Designing a minibinder for an anti-sigma factor antagonist

The target is an anti-sigma factor antagonist from Cyanophyceae.

Target sequence: MIKVIELSGILDGTQVDAFHQQIGEALETGASVILVDLEKVTFMDSSGLGALASAHKKVRAAGKRLSFCSIGEQVKILFELTSMDQVFEVFPNREAFDQTVLSGAVS

Starting binder sequence: NGADDDDEAIRALFAGMAPRLTRLVRYRLEARRDPEARERAREEREENERRLQPYVRALRAILLDDDDDDDQ

In silico complex, binder last:
Amino acid sequence: MIKVIELSGILDGTQVDAFHQQIGEALETGASVILVDLEKVTFMDSSGLGALASAHKKVRAAGKRLSFCSIGEQVKILFELTSMDQVFEVFPNREAFDQTVLSGAVS
Amino acid sequence: NGADDDDEAIRALFAGMAPRLTRLVRYRLEARRDPEARERAREEREENERRLQPYVRALRAILLDDDDDDDQ
């Protein structure tokens, strides 16, 4: 089961609790893969990035997969400066993620 | 609650990086468009990046430290 979480606008400290709850609910409903779609996120600060990092650790600790897609330029710079581009599984868009899932199902 | 300790550590690391991350993001975006400004800001950029590295290293250790990383 794949759960897609779409975030939008500004991802900062005020959004951390809501995001954490969405991750927890996805795991409780039996998601094995969670995709966080960042296409509509226009700005992220360090608190928002920390929420993504904490979610990554939590989902991996549950034995599940967490992926991200469609990051904008400002978010990409944050990922690069903190090496999160080497930690997170990031797809250029939703379609690229979908192709990976489709390939895994056939293989 | 070992996961709670990691959450606190991750949060603290990002809080410590926050001012430098904000500055470096702005620098990366602005310096790309002005080569002379890029060169003048090189020392400041490099200093900020050096100051980030201990935080990045600690963060990577938490996030990439799986039980069997050495066994892979």

All structures and binding effects described here come from computation rather than experiment.

1. What happens when the starting binder, the first running best, takes the substitutions D7Y, L21N and R60S? Predicted binding is reduced, so the variant is set aside. Binder L21 lies against target L78, L81 and T82, whereas N21 keeps only L78 and hydrogen bonds to target S46. Serine at 60 gives up arginine's contact with target S83 and hydrogen bond to Q86. The lost nonpolar cover and shorter reach may outweigh the new packing of binder Y7 on target H20 and S54.

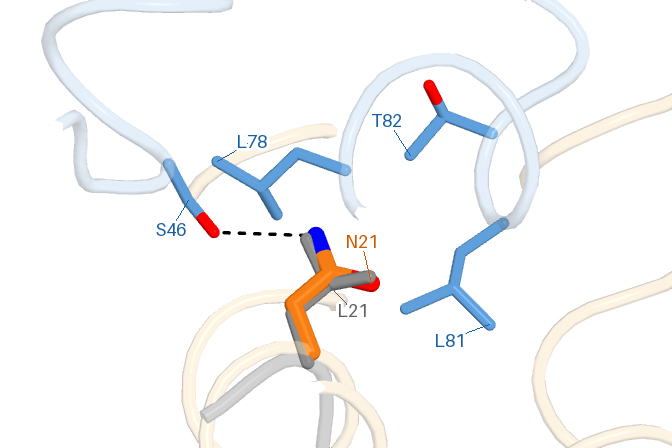
L21N is shown with target S46, L78, L81 and T82, with the old side chain gray, the new one orange and target residues blue. Each close-up shows one of several predicted models, with close polar atoms joined by dashes; the description keeps to bonds found in a majority of the models.

2. How does the binder respond to F14L, D34S and R60K? Predicted binding is essentially unchanged, and the running best stays. Leucine at 14 covers target S46, L49 and G50 as phenylalanine does, though it misses A53. Lysine, also long and positive, preserves arginine's contacts with target S83 and Q86. Binder position 34, in a loop, has no lasting contact either way.

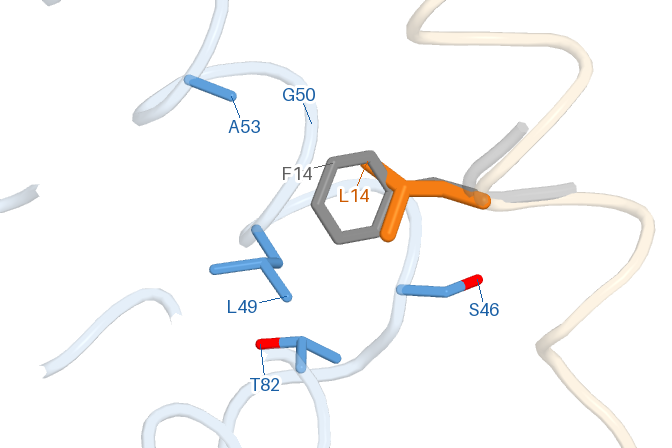
F14L is shown with target S46, L49, G50, A53 and T82.

3. What do F14H, L29Q and L63Y do together? They are predicted to be very harmful and are dropped. The variant has no reliable bound structure, so only the old contacts offer clues. Binder F14 covers the target patch from S46 to A53, L29 meets target E73 and I77, and L63 sits against target A53, M84 and V87. Adding polarity at all these largely nonpolar contacts is a plausible cause.

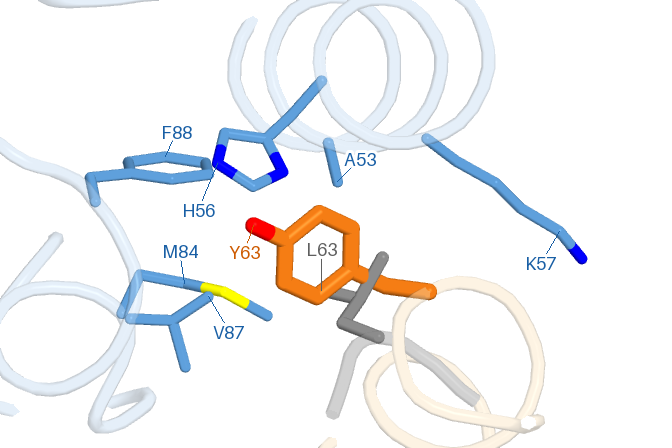
L63Y is shown with target A53, H56, K57, M84, V87 and F88.

4. What is the effect of L29A, L59W and D66E? The set is predicted to be harmless but brings no gain, so it is not kept. Tryptophan at 59 extends leucine's contact with target M84 to A53 and V87, and hydrogen bonds to the backbone of target T82. Meanwhile, alanine at 29 lets go of target E73 and I77, and glutamate at 66 loses the salt bridge to target R60. Gains and losses may cancel.

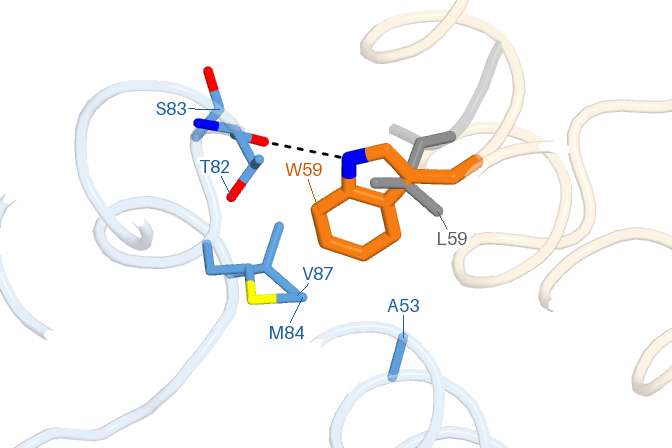
L59W is shown with target A53, T82, S83, M84 and V87.

5. How does a variant with L24V, I62V and L64F fare? Its predicted binding is weaker, and it is discarded. Binder positions 24 and 64 still touch target L81 and V87, respectively. Valine at 62 retains the backbone hydrogen bond to target K57 but loses isoleucine's packing against it. All the side chains remain nonpolar, so a poorer match in shape seems likely.

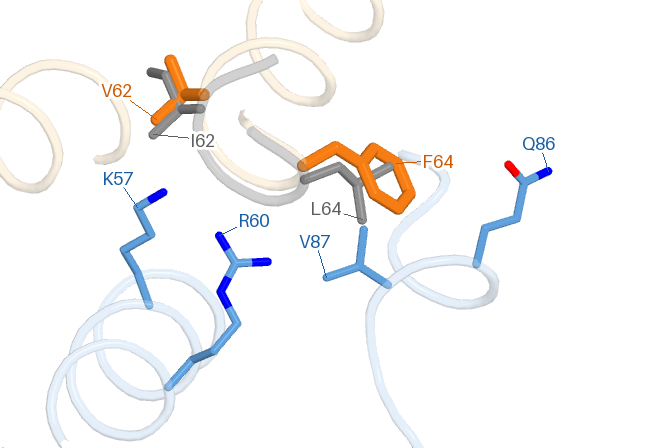
L64F and I62V are shown with target K57, R60, Q86 and V87.

6. What follows from L24F, L52Q and L59A? They are predicted to diminish binding sharply, and the running best stands. The variant cannot be placed on the target with confidence. Originally, binder L24 rests on target L81, L52 grazes it, and L59 meets target M84. Added bulk, added polarity and a shortened side chain could each disturb this nonpolar area or the packing between the binder's helices.

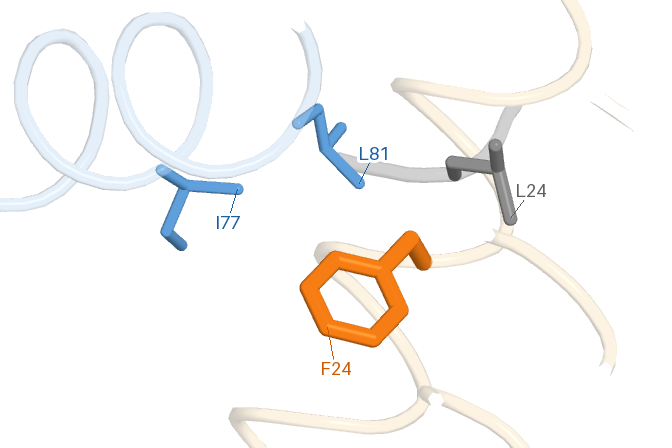
L24F is shown with target I77 and L81.

7. Does anything change with D7Y, R28W and R32N? Predicted binding stays about level, and the variant is not adopted. Tryptophan at 28 keeps arginine's contact with target I77 but loses its salt bridge to E80, and asparagine at 32 gives up the bridge to target E73. Binder Y7 again reaches target H20 and S54. Either these bridges contribute little or the new packing compensates.

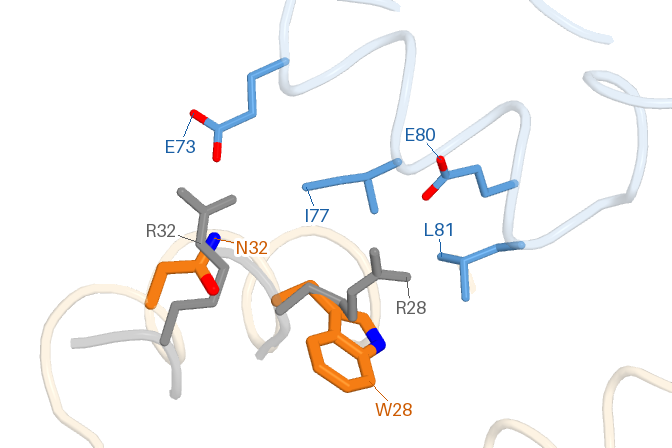
R28W and R32N are shown with target E73, I77, E80 and L81.

8. Where do M17N, A18L and L64A lead? Predicted binding is greatly reduced, with no dependable model of the complex, and all are rejected. In the running best, binder M17 touches target T82, A18 brushes target S46, and L64 covers target V87. The variant may strip away nonpolar contact at 17 and 64 while crowding 18, but these effects cannot be separated.

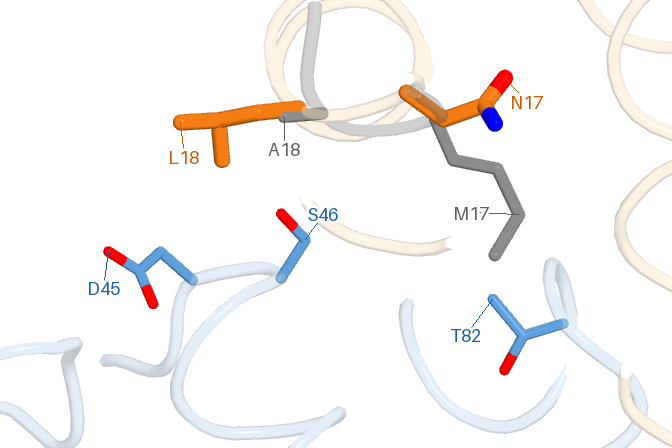
A18L and M17N are shown with target D45, S46 and T82.

9. What comes of R28A, V56I and D68G? This combination is predicted to be helpful and becomes the running best. Alanine at 28 still touches target I77, without the salt bridge to E80. Isoleucine at 56 meets target T82 as valine does, and its extra carbon may fill the space better. Binder position 68 makes no lasting contact, and binder M17 loses T82. The contacts do not clearly explain the gain.

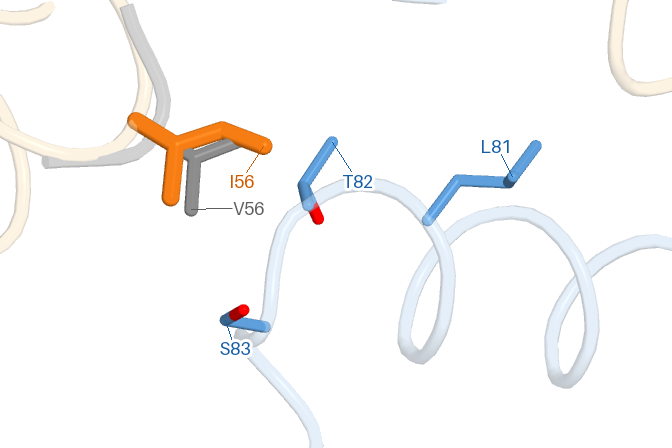
V56I is shown with target L81, T82 and S83.

10. How do D6H, D7K and L24D affect this design? Predicted binding is much weaker, so none is retained. Histidine at 6 still touches target K57 but forms no salt bridge. Lysine at 7 trades a hydrogen bond to target S54 for contact with H20. Aspartate at 24 remains against target L81, where a charge probably pays for shedding water without finding a partner.

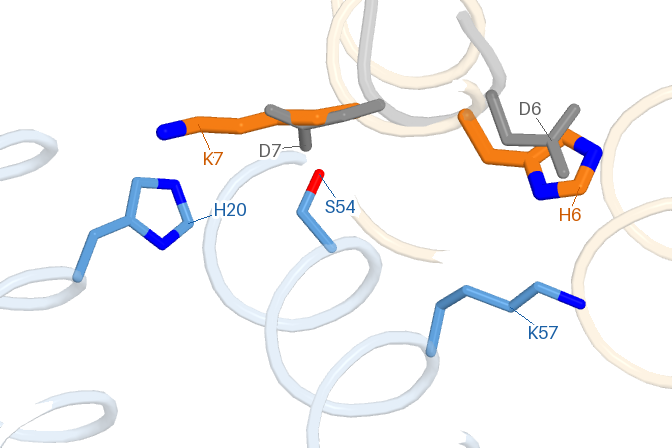
D7K and D6H are shown with target H20, S54 and K57.

11. What about A3L, A41Y and D65A? They are predicted to boost binding, and all are carried into the new running best. Binder positions 3 and 41 have no stable target contact before or after, and alanine at 65 only skims target K57, where aspartate had no lasting contact. The interface offers little explanation, so an effect on the binder's own structure is possible.

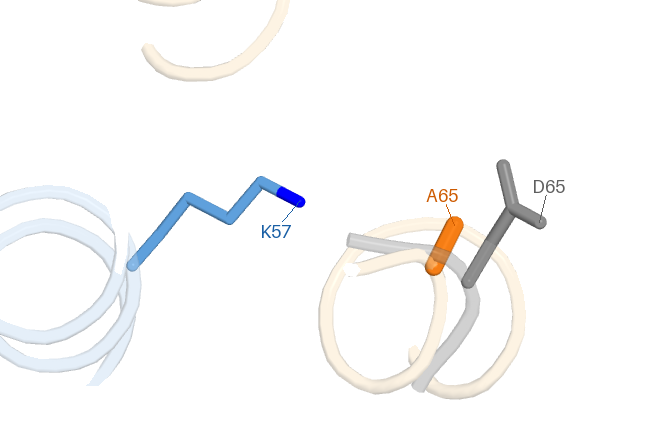
D65A is shown with target K57.

12. What results from D5R, F14L and R32Q? Predicted binding is about the same, leaving the running best in place. Leucine at 14 again covers target S46, L49 and G50, but loses A53 and the backbone hydrogen bond to S46. Glutamine at 32 replaces the salt bridge to target E73 with a hydrogen bond and leaves I77, suggesting that the charge is dispensable. Binder position 5 stays off the interface.

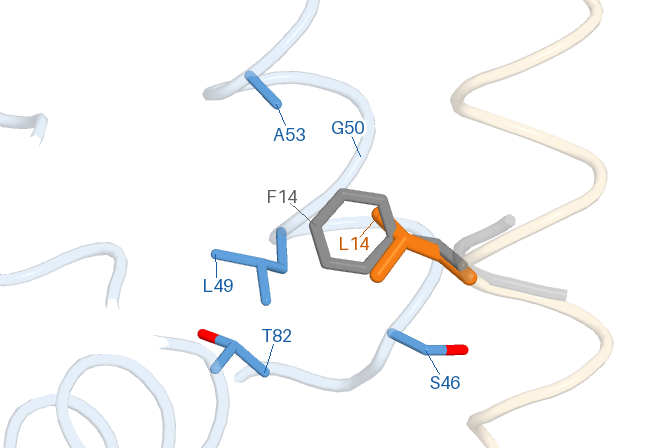
F14L is shown with target S46, L49, G50, A53 and T82.

13. How do L3I, D7R and L24M compare with the running best? They are predicted to be harmless, though no improvement, and are not taken forward. Isoleucine at 3 gains contact with target A61, while arginine at 7 loses the hydrogen bond to target S54. Methionine takes leucine's place on target L81, probably because it is nonpolar, flexible and similar in size.

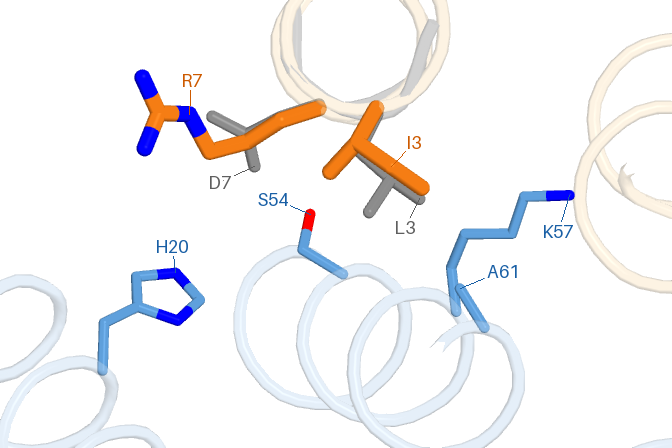
D7R and L3I are shown with target H20, S54, K57 and A61.

14. What is the outcome of N1S, D7A and R60K? Predicted binding is improved, making this the running best. Binder position 1 stays clear of the target, alanine at 7 gives up the hydrogen bond to target S54, and lysine at 60 maintains the one to target Q86. These contacts do not account for the gain. Alanine's preference for helices might contribute, but no variant isolates it.

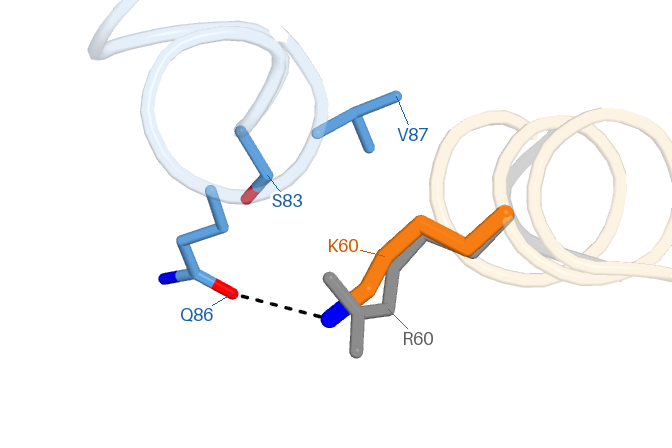
R60K is shown with target S83, Q86 and V87.

15. What happens with A15V, R32N and L63D? The variant is predicted to diminish binding greatly, has no trustworthy bound arrangement, and is dropped. Binder A15 only grazes target S46, and the loss of binder R32's bridge to target E73 was tolerated in variant 7. Suspicion therefore falls on L63D, which puts a charge where leucine covers target A53, M84 and V87.

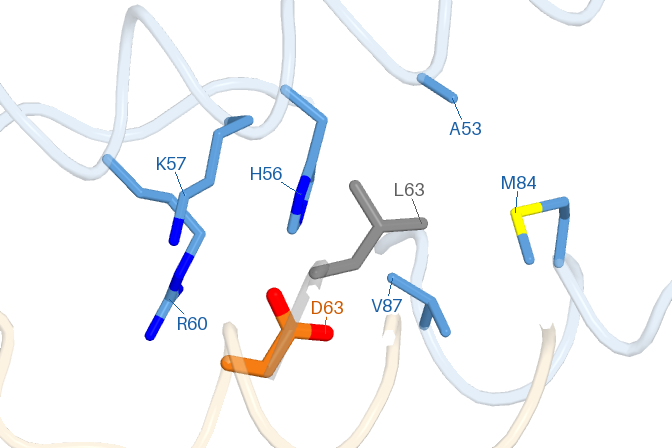
L63D is shown with target A53, H56, K57, R60, M84 and V87, with the variant laid onto the earlier design's pose.

16. How does the design take L3Y, I10Y and A65Q? Predicted binding falls steeply, and the running best is kept. Binder position 3 moves from target A61 to H20, and position 65 from a light touch on target K57 to one on target R60. Tyrosine at 10 spreads beyond isoleucine's contact with target A53 to S54 and K57. Despite touching more, the ring may be too bulky to sit well against this helix.

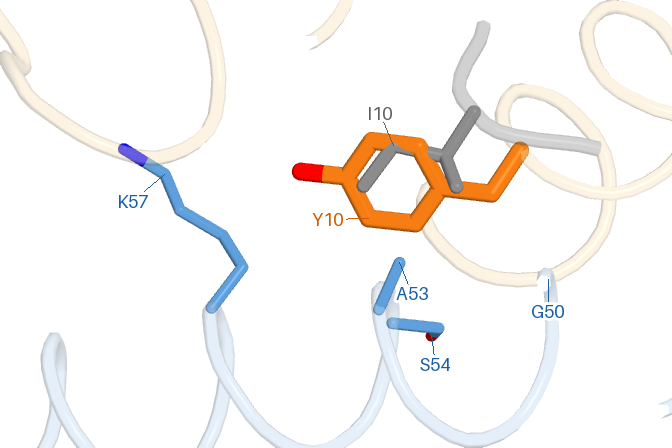
I10Y is shown with target G50, A53, S54 and K57.

17. What do I10K, F14Y and L29K bring? They are predicted to be strongly harmful and are left behind. Lysine at 10 abandons target A53 and lies near target K57, where like charges probably repel, and binder D6 loses its salt bridge to K57. Tyrosine at 14 loses target L49 and A53, perhaps because its hydroxyl fits poorly. Lysine at 29 gives up packing on target E73 and I77, only brushing Q74 and I77.

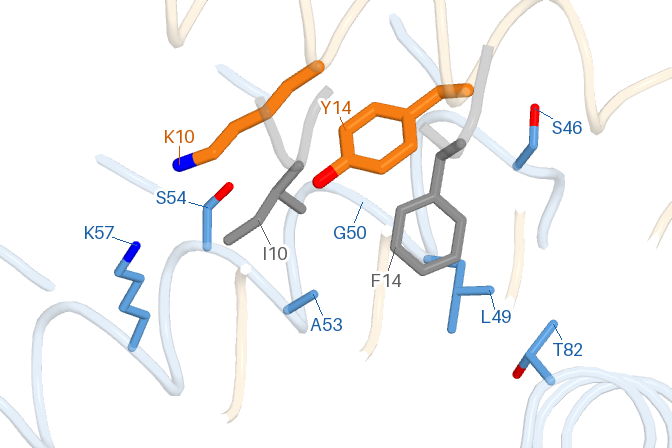
F14Y and I10K are shown with target S46, L49, G50, A53, S54, K57 and T82.

18. What is the effect of F14L, L24E and V25F? Predicted binding is far weaker, and the variant is not kept. Leucine at 14 now holds only target L49 and G50. Phenylalanine at 25 adds target I77 to valine's contact with Q74, while binder A28 loses I77. Since F14L was tolerated in variants 2 and 12, likelier causes are crowding at 25 or the charge of binder E24 against target L81, echoing L24D.

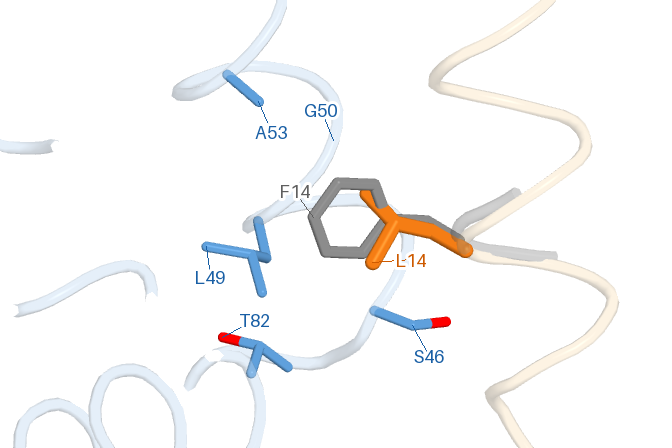
F14L is shown with target S46, L49, G50, A53 and T82.

The best design overall is variant 14, which carries N1S, A3L, D7A, R28A, A41Y, V56I, R60K, D65A and D68G. Its predicted binding is much stronger than the starting binder's, and its interface is modelled with confidence.

Final binder sequence: SGLDDDAEAIRALFAGMAPRLTRLVRYALEARRDPEARERYREEREENERRLQPYIRALKAILLADDGDDDQ

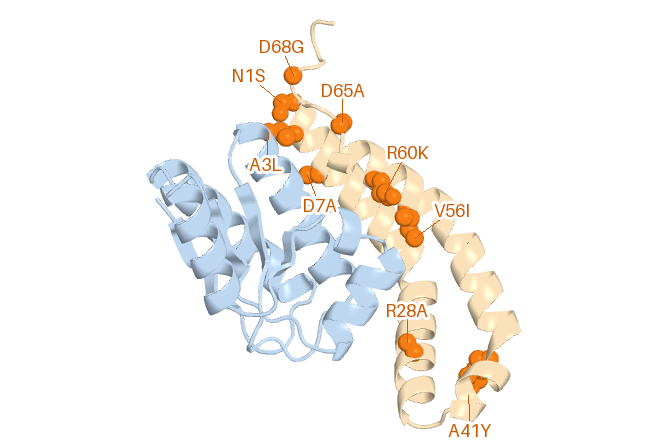
The final complex is shown with the target pale blue, the binder pale orange and the side chains that differ from the start as orange spheres.

What does this target want from a binder? The predictions favor nonpolar side chains of suitable size along both binder helices. On the first, these are isoleucine at 10 against target A53, phenylalanine or leucine at 14 over target L49 and G50, leucine at 21 against target L78 and T82, and leucine or methionine at 24 against target L81. On the second, they are isoleucine at 56 against target T82, leucine or tryptophan at 59 against target M84, and leucines at 63 and 64 around target V87.

At the edges, the predictions favor keeping binder D6 paired with target K57 and a lysine or arginine at 60 reaching target Q86, while the salt bridges to target E73 and E80 appear optional. They disfavor charge at binder positions 10, 24 and 63, tyrosine at 10, and polar rings at 14 and 63. Because every substitution was tested alongside others, these preferences remain inferences.